# Substitutions in a nanobody designed against RusA

The starting design is a nanobody (VHH) modelled against the crossover junction endodeoxyribonuclease RusA from Mitsuokella. Every structure and outcome here is computed, and none is measured in an assay. Numbering runs sequentially along each chain and follows no antibody scheme.

Target sequence: MTKELFITIPVPITENHAFFYRKGMKILNKRGKEWMKNAEDSMRVAMEEQGWQTVNNEKVIVELWHYWPDKRVRDCSNSLKLLCDSIQNAGIVNNDRWLLCRQQDFSVDRENPRLEMRIRRFNNE

Starting design: QVQLVESGGGLVQAGGSLRLSCAASGSTFSFYYMGWYRQAPGKQRDFLAVINLFGYTKYADSVKGRFTISRDNAKNTAYLQMNSLKVEDTAVYYCAAKDTSDDDFEYWGQGTQVTVSS

The two are predicted to dock like this:
């Protein structure tokens, strides 16, 4: 298995843009579903191409570089749950409880907004 | 400790090509940025190209279209493919690396000489 997994996905959307509330229930909307599908597809392709196998019950570091489409104020933490759910759904880990997400940096890239992720097992640090 | 070792320099006729390599050792994981600089005698060290872990590149205008930076993350190695070489490209070429988005590169190689003859 590769020591490092490199994934580029669409820049995350926030929870208020990914969900709506109906009768006190939080429901994933079409925009949220589409983002998750695109992110998970990219993750599965990267796993196949780079030889990443599902990590079971071990800590996994997820280093994050955000490239926002504009200079609007954003909170990187507002999309972490959606991201961690996607990482689990793609099969990078068996359970997202093991994920250690680490914000490394953020920038603006108007032409290529994206999230860059380097994923590695904690014990390989 | 971290060491960057350049190779692939030498003497080449104008119009020719060379491929420089930069192997990084002493680090378990790939650097976020790897780049190339050069310095001609009596001149300042000039930026040429930089590549991040994910393949995003930037080039100095003077080498766009002629030079291509690439990397192999599994080997922790960066490359500079130099085509259509000119006498003005004669310099010592340096590899650089950093893990952060700080302005300055943290690690530098010893350099490799490239000499382009007419």
């Amino acid at each position: 298995m590769t020591k490092e997994l490199f994934i580029t996905i669409p820049v995350p959307i926030t929870e208020n843009h990914a969900f709506f509330y109906r009768k006190g229930m939080k429901i994933l909307n079409k925009r949220g579903k589409e983002w998750m599908k695109n992110a998970e597809d990219s993750m599965r392709v990267a796993m196949e191409e780079q030889g990443w196998q599902t990590v079971n019950n071990e800590k996994v570091i997820v280093e994050l570089w955000h490239y926002w489409p504009d200079k609007r104020v954003r909170d990187c933490s507002n999309s972490l749950k959606l991201l961690c759910d996607s990482i689990q759904n793609a099969g990078i880990v068996n359970n997202d409880r093991w994920l250690l997400c680490r914000q490394q940096d953020f920038s603006v890239d108007r032409e290529n907004p994206r999230l860059e992720m380097r994923i590695r097992r904690f014990n390989n640090e | 400790q971290v060491q960057l070792v350049e190779s692939g320099g030498g003497l080449v006729q104008a119009g020719g090509s060379l491929r420089l390599s930069c192997a990084a050792s002493g680090s378990t994981f790939s650097f976020y940025y790897m780049g190339w600089y050069r310095q001609a005698p009596g001149k300042q060290r000039d930026f040429l190209a930089v590549i991040n872990l994910f393949g995003y590149t930037k080039y100095a205008d003077s080498v766009k279209g002629r030079f291509t930076i690439s990397r192999d993350n599994a080997k922790n190695t960066a490359y500079l493919q130099m085509n259509s070489l000119k006498v003005e490209d004669t310099a010592v070429y340096y590899c650089a690396a950093k893990d952060t988005s700080d302005d300055d590169f943290e690690y530098w190689g010893q350099g490799t000489q490239v000499t382009v003859s007419s």

The nanobody lies mainly across the target's strands. From CDR1, F29 rests near the target's termini, while S30 and Y32 make hydrogen bonds. From CDR2, L53 and F54 lie against target F6 and R118, flanked by N52 and Y56. Framework N73 also meets target F6, and S101 in CDR3 reaches target D105. Each variant is built on the best design so far, the working design, and compared with it.

## Y32V and Y33R

In CDR1, Y32 rests against target W65 and hydrogen-bonds to target Y67 and E116, while Y33 only grazes Y67. The variant is predicted to bind worse and is set aside. V32 still meets W65 but makes neither hydrogen bond, and R33 finds no stable partner. The missing bonds are a likely cause, though the two substitutions cannot be separated.

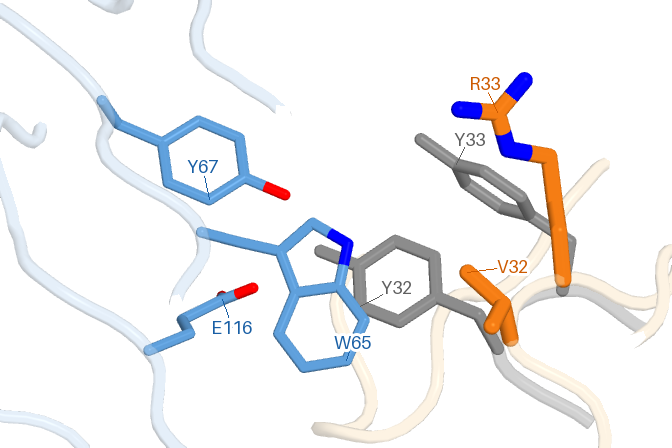
Y32V and Y33R near target W65, Y67 and E116, with old side chains gray, new ones orange and target residues blue. Here and below, any dashes link polar atoms that lie close in one sampled model; the text counts only contacts that most of the models share.

## F29T

F29 in CDR1 lies against target E4, R120 and E125. With threonine here, the design is predicted to bind better, and F29T enters the working design. T29 only brushes target E4, R118 and R120, so no new strong contact explains the gain. A small polar residue may suit these charged surroundings better than a bulky ring.

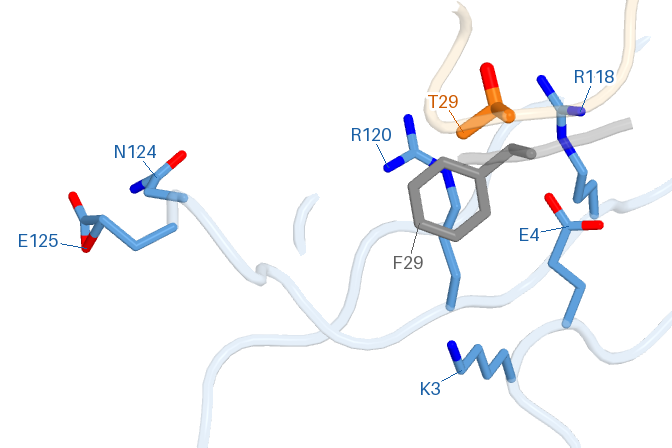
F29T beside target E4, R118, R120 and E125.

## T29S and N52E

T29 touches the target lightly, and N52 in CDR2 hydrogen-bonds to target E116. Predicted binding is worse, so neither substitution is kept. S29 has no stable contact, and binder N73 leaves target F6. E52 forms a salt bridge with target R114 but also sits close to E116, where repulsion between the acids may outweigh the new pairing.

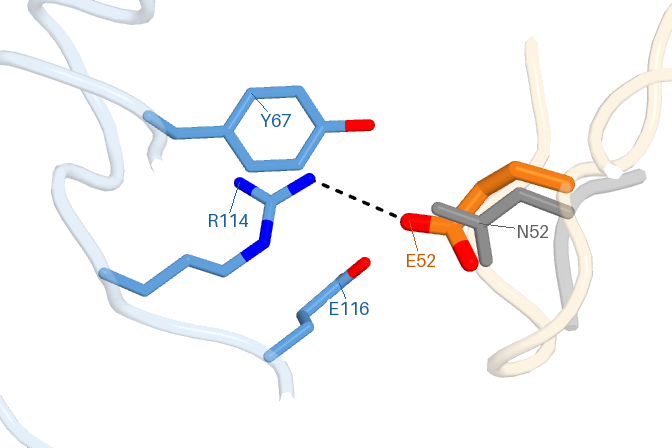
N52E among target Y67, R114 and E116.

## N52K and S101H

N52 hydrogen-bonds to target E116, and S101 in CDR3 to target D105. This pair is predicted to bind better and joins the working design. K52 hydrogen-bonds to target Y67, despite lying near the positive R114. H101 bonds to D105 through the backbone and lies along target D105, F106 and S107. Binder T29 also settles against target R118, and binder Y56 bonds to target N112. Histidine's broader coverage of the strand plausibly helps, but either substitution could be responsible.

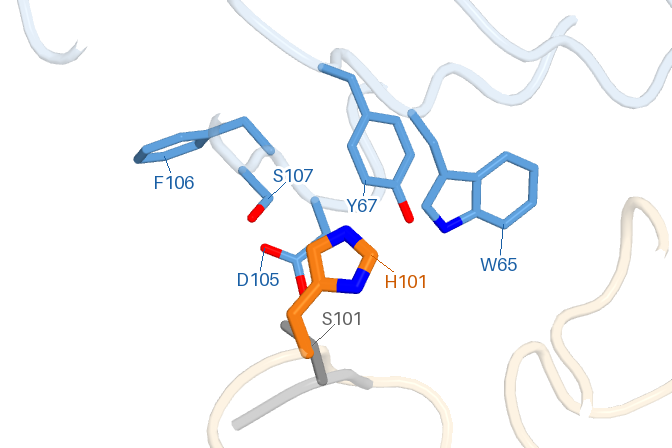
S101H with target W65, Y67, D105, F106 and S107.

## Y56E and T100S

Y56 in CDR2 hydrogen-bonds to target N112 and leans on R114, while T100 in CDR3 skims target D105. The variant is predicted to bind better, and both substitutions are carried forward. E56 makes a salt bridge with R114, although the acidic target D109 is nearby. S100 remains marginal, so the charge pair is the likelier source of the gain.

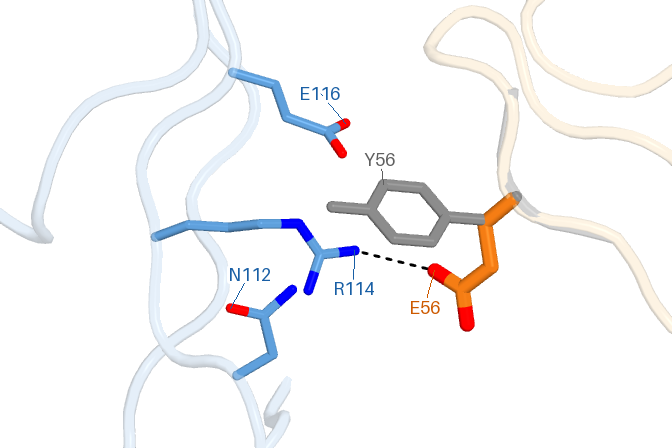
Y56E beside target N112, R114 and E116.

## F54L and H101Y

F54 in CDR2 contacts target F6, W65, E116, M117 and R118, and H101 covers target D105 through S107. The variant is predicted to bind far worse and is dropped. It has no reliable modelled pose from which to read contacts. Leucine may fail to fill the space left by the ring, or tyrosine may fit poorly at 101.

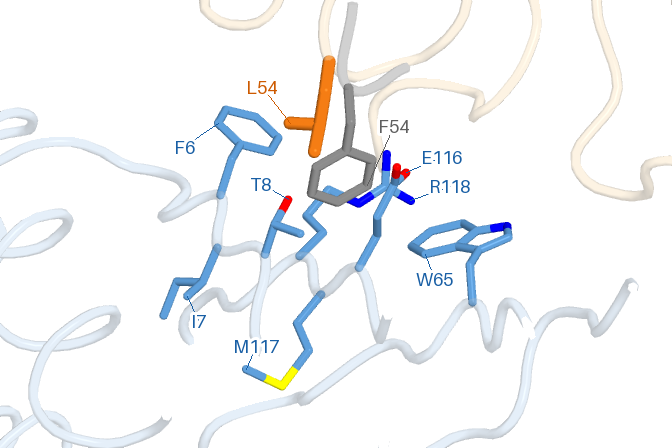
F54L with target F6, W65, E116, M117 and R118.

## T28V and F54N

T28 in CDR1 has no stable target contact, whereas F54 spreads across neighboring strands. Far worse binding is predicted, and the working design stands. V28 stays off the target, and N54 retains only target F6. Binder T29 loses target R118 and R120. New contacts, including a salt bridge from binder K52 to target E116, apparently cannot make up for the ring's lost packing.

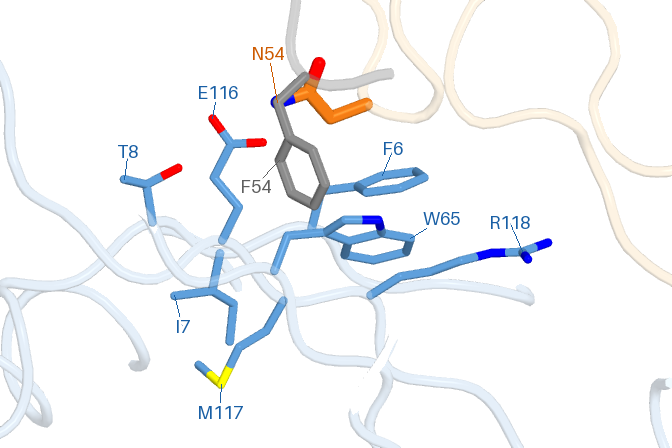
F54N with target F6, W65, E116, M117 and R118.

## S30Q and Y32M

In CDR1, S30 makes a backbone hydrogen bond to target R118, and Y32 engages target W65, Y67 and E116. Together the substitutions are predicted to bind far worse, and they are discarded. No dependable pose emerges. Methionine lacks both the ring and the hydroxyl of tyrosine, which could explain the loss, though the longer glutamine may also interfere.

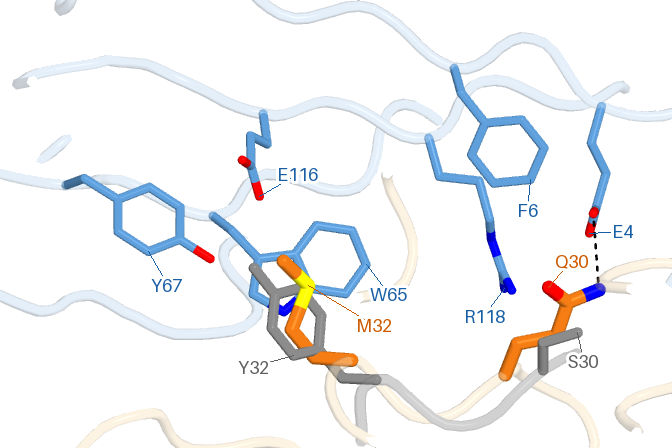
Y32M and S30Q near target E4, W65, Y67, E116 and R118.

## L53I

L53 in CDR2 nestles against target F6, W65 and R118. Its isomer is predicted to bind far worse, so leucine stays. I53 reaches only F6. Binder F54 loses target W65, binder T29 loses its hydrogen bond to R118, and binder S30 picks up bonds to target E4. Branching closer to the backbone probably spoils the fit and displaces neighboring residues.

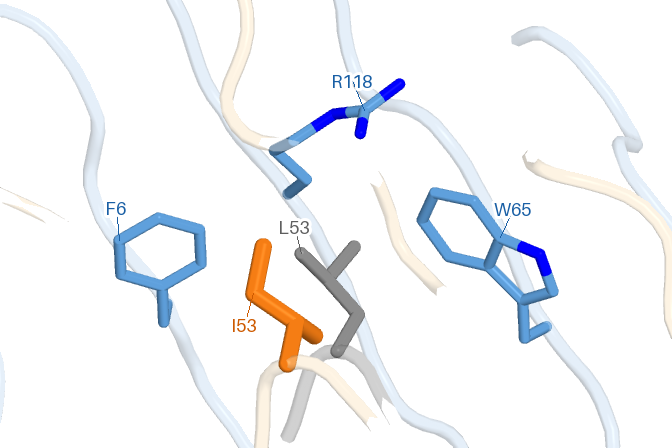
L53I with target F6, W65 and R118.

## Y32F and D99S

Y32 contacts target W65 and hydrogen-bonds to target Y67 and E116, while D99 in CDR3 only grazes target D105. The prediction is for far worse binding, and the pair is not kept. F32 preserves the W65 contact but neither bond, and S99 has no stable contact. Binder K52 also loses Y67, and binder T29 loses target R118. The tyrosine hydroxyl probably organizes this polar network, although D99S may contribute to the loss.

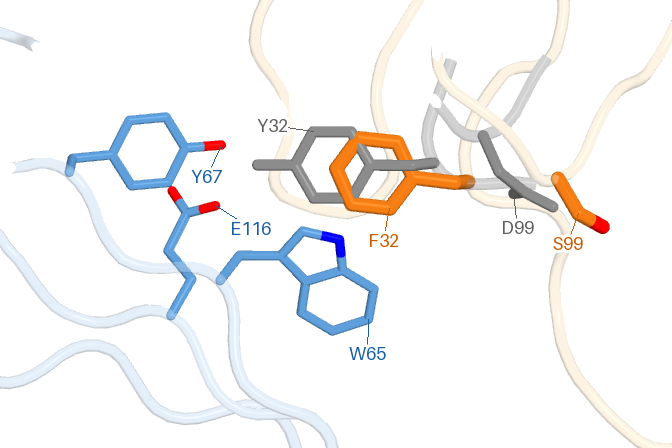
Y32F and D99S, shown with target W65, Y67 and E116.

## T28I and K52N

T28 sits off the target, and K52 hydrogen-bonds to target Y67. This variant is predicted to bind worse, leaving the working design unchanged. I28 brushes target E125. N52 recovers its original bond to target E116, but the Y67 bond disappears, as does the salt bridge from binder E56 to target R114. Lysine may help position E56, though T28I prevents a clean attribution.

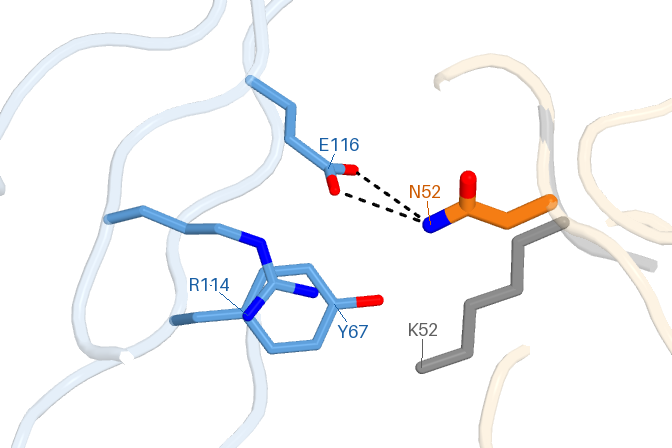
K52N among target Y67, R114 and E116.

## F54K

F54 lies against target F6, W65, E116, M117 and R118. Lysine here is predicted to bind far worse and is not adopted. The model cannot place the nanobody with confidence. Although E116 offers an opposite charge, a flexible, charged chain probably cannot replace a flat hydrophobic ring. This single substitution shows that position 54 matters by itself.

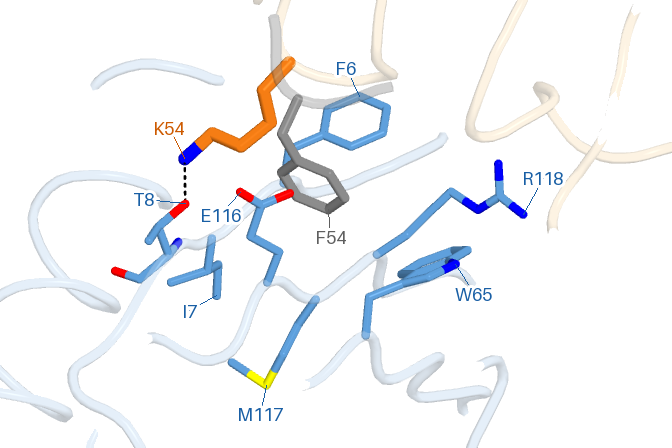
F54K with target F6, W65, E116, M117 and R118.

## L53I and H101P

L53 touches target F6, W65 and R118, and H101 runs along target D105 through S107. Binding is predicted to be far worse, and both original residues stay. I53 keeps F6 and R118 but misses W65, and binder T29 loses R118. P101, which has no backbone NH to donate, only skims D105. Since L53I alone causes a large predicted loss, proline's share is unknown.

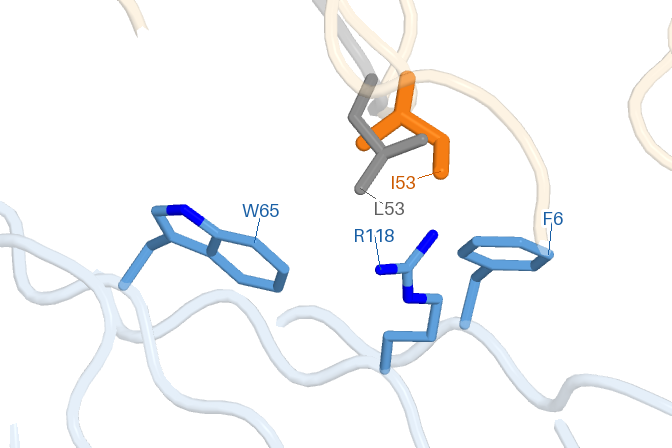
L53I beside target F6, W65 and R118.

## L53F and F54I

L53 and F54 share target F6, W65 and R118, with F54 extending to E116 and M117. Moving the ring one position is predicted to make binding far worse, so the variant is dropped. F53 keeps leucine's partners, but I54 meets only E116, and binder T29 loses its bond to R118. A ring at 53 apparently cannot stand in for one at 54.

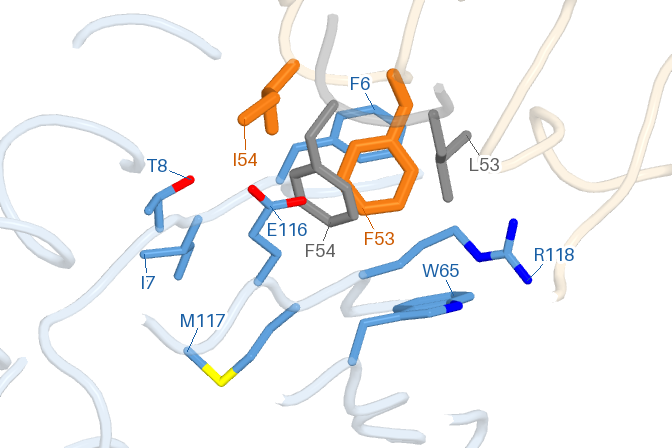
L53F and F54I with target F6, W65, E116, M117 and R118.

## L53Y

L53 fits against target F6, W65 and R118. With tyrosine, the design is predicted to bind far worse, and leucine is retained. There is no trustworthy pose to inspect, but the larger side chain may crowd a space shared with binder F54.

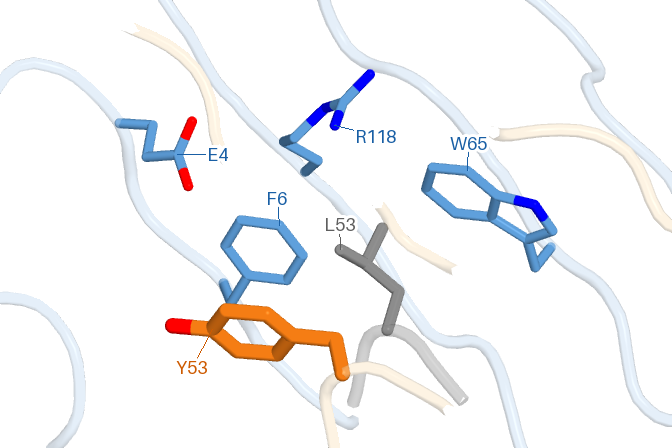
L53Y near target E4, F6, W65 and R118.

## The resulting design

The best design overall carries F29T, N52K, Y56E, T100S and S101H. It is predicted to bind far better than the start, with a confidently modelled interface in which T29 now hydrogen-bonds to target R118 and rests against R118 and R120.

Final design: QVQLVESGGGLVQAGGSLRLSCAASGSTTSFYYMGWYRQAPGKQRDFLAVIKLFGETKYADSVKGRFTISRDNAKNTAYLQMNSLKVEDTAVYYCAAKDSHDDDFEYWGQGTQVTVSS

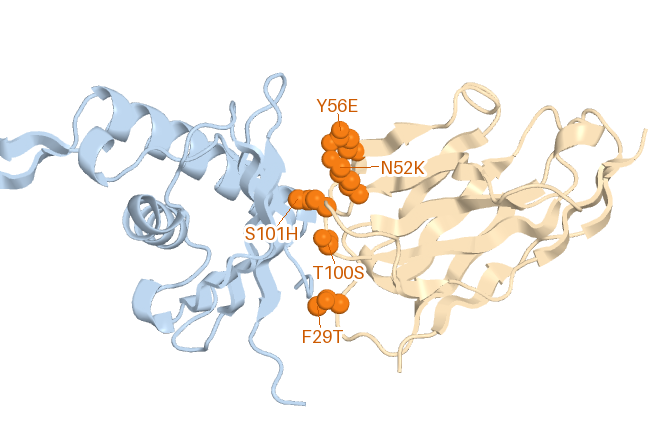
The whole final complex, with the target pale blue, the binder pale orange and side chains that differ from the start as orange spheres.

## What this target wants from a binder

The predictions favor a closely fitted hydrophobic core against target F6, W65, M117 and R118, with leucine at binder position 53 and phenylalanine at 54. Beside it they favor tyrosine at 32, whose ring meets target W65 while its hydroxyl reaches Y67 and E116. Every variant altering one of these positions is predicted to bind worse, though 32 is never changed alone.

Around this core, the predictions favor a small polar threonine at 29 near target R118 and R120. Paired substitutions give less direct support for lysine at 52 facing target Y67, glutamate at 56 opposite target R114, and histidine at 101 along target D105 through S107.

They argue against beta branching or aromatic bulk at 53, losing the ring at 54, losing the hydroxyl at 32, and, more tentatively, an acid at 52 beside target E116.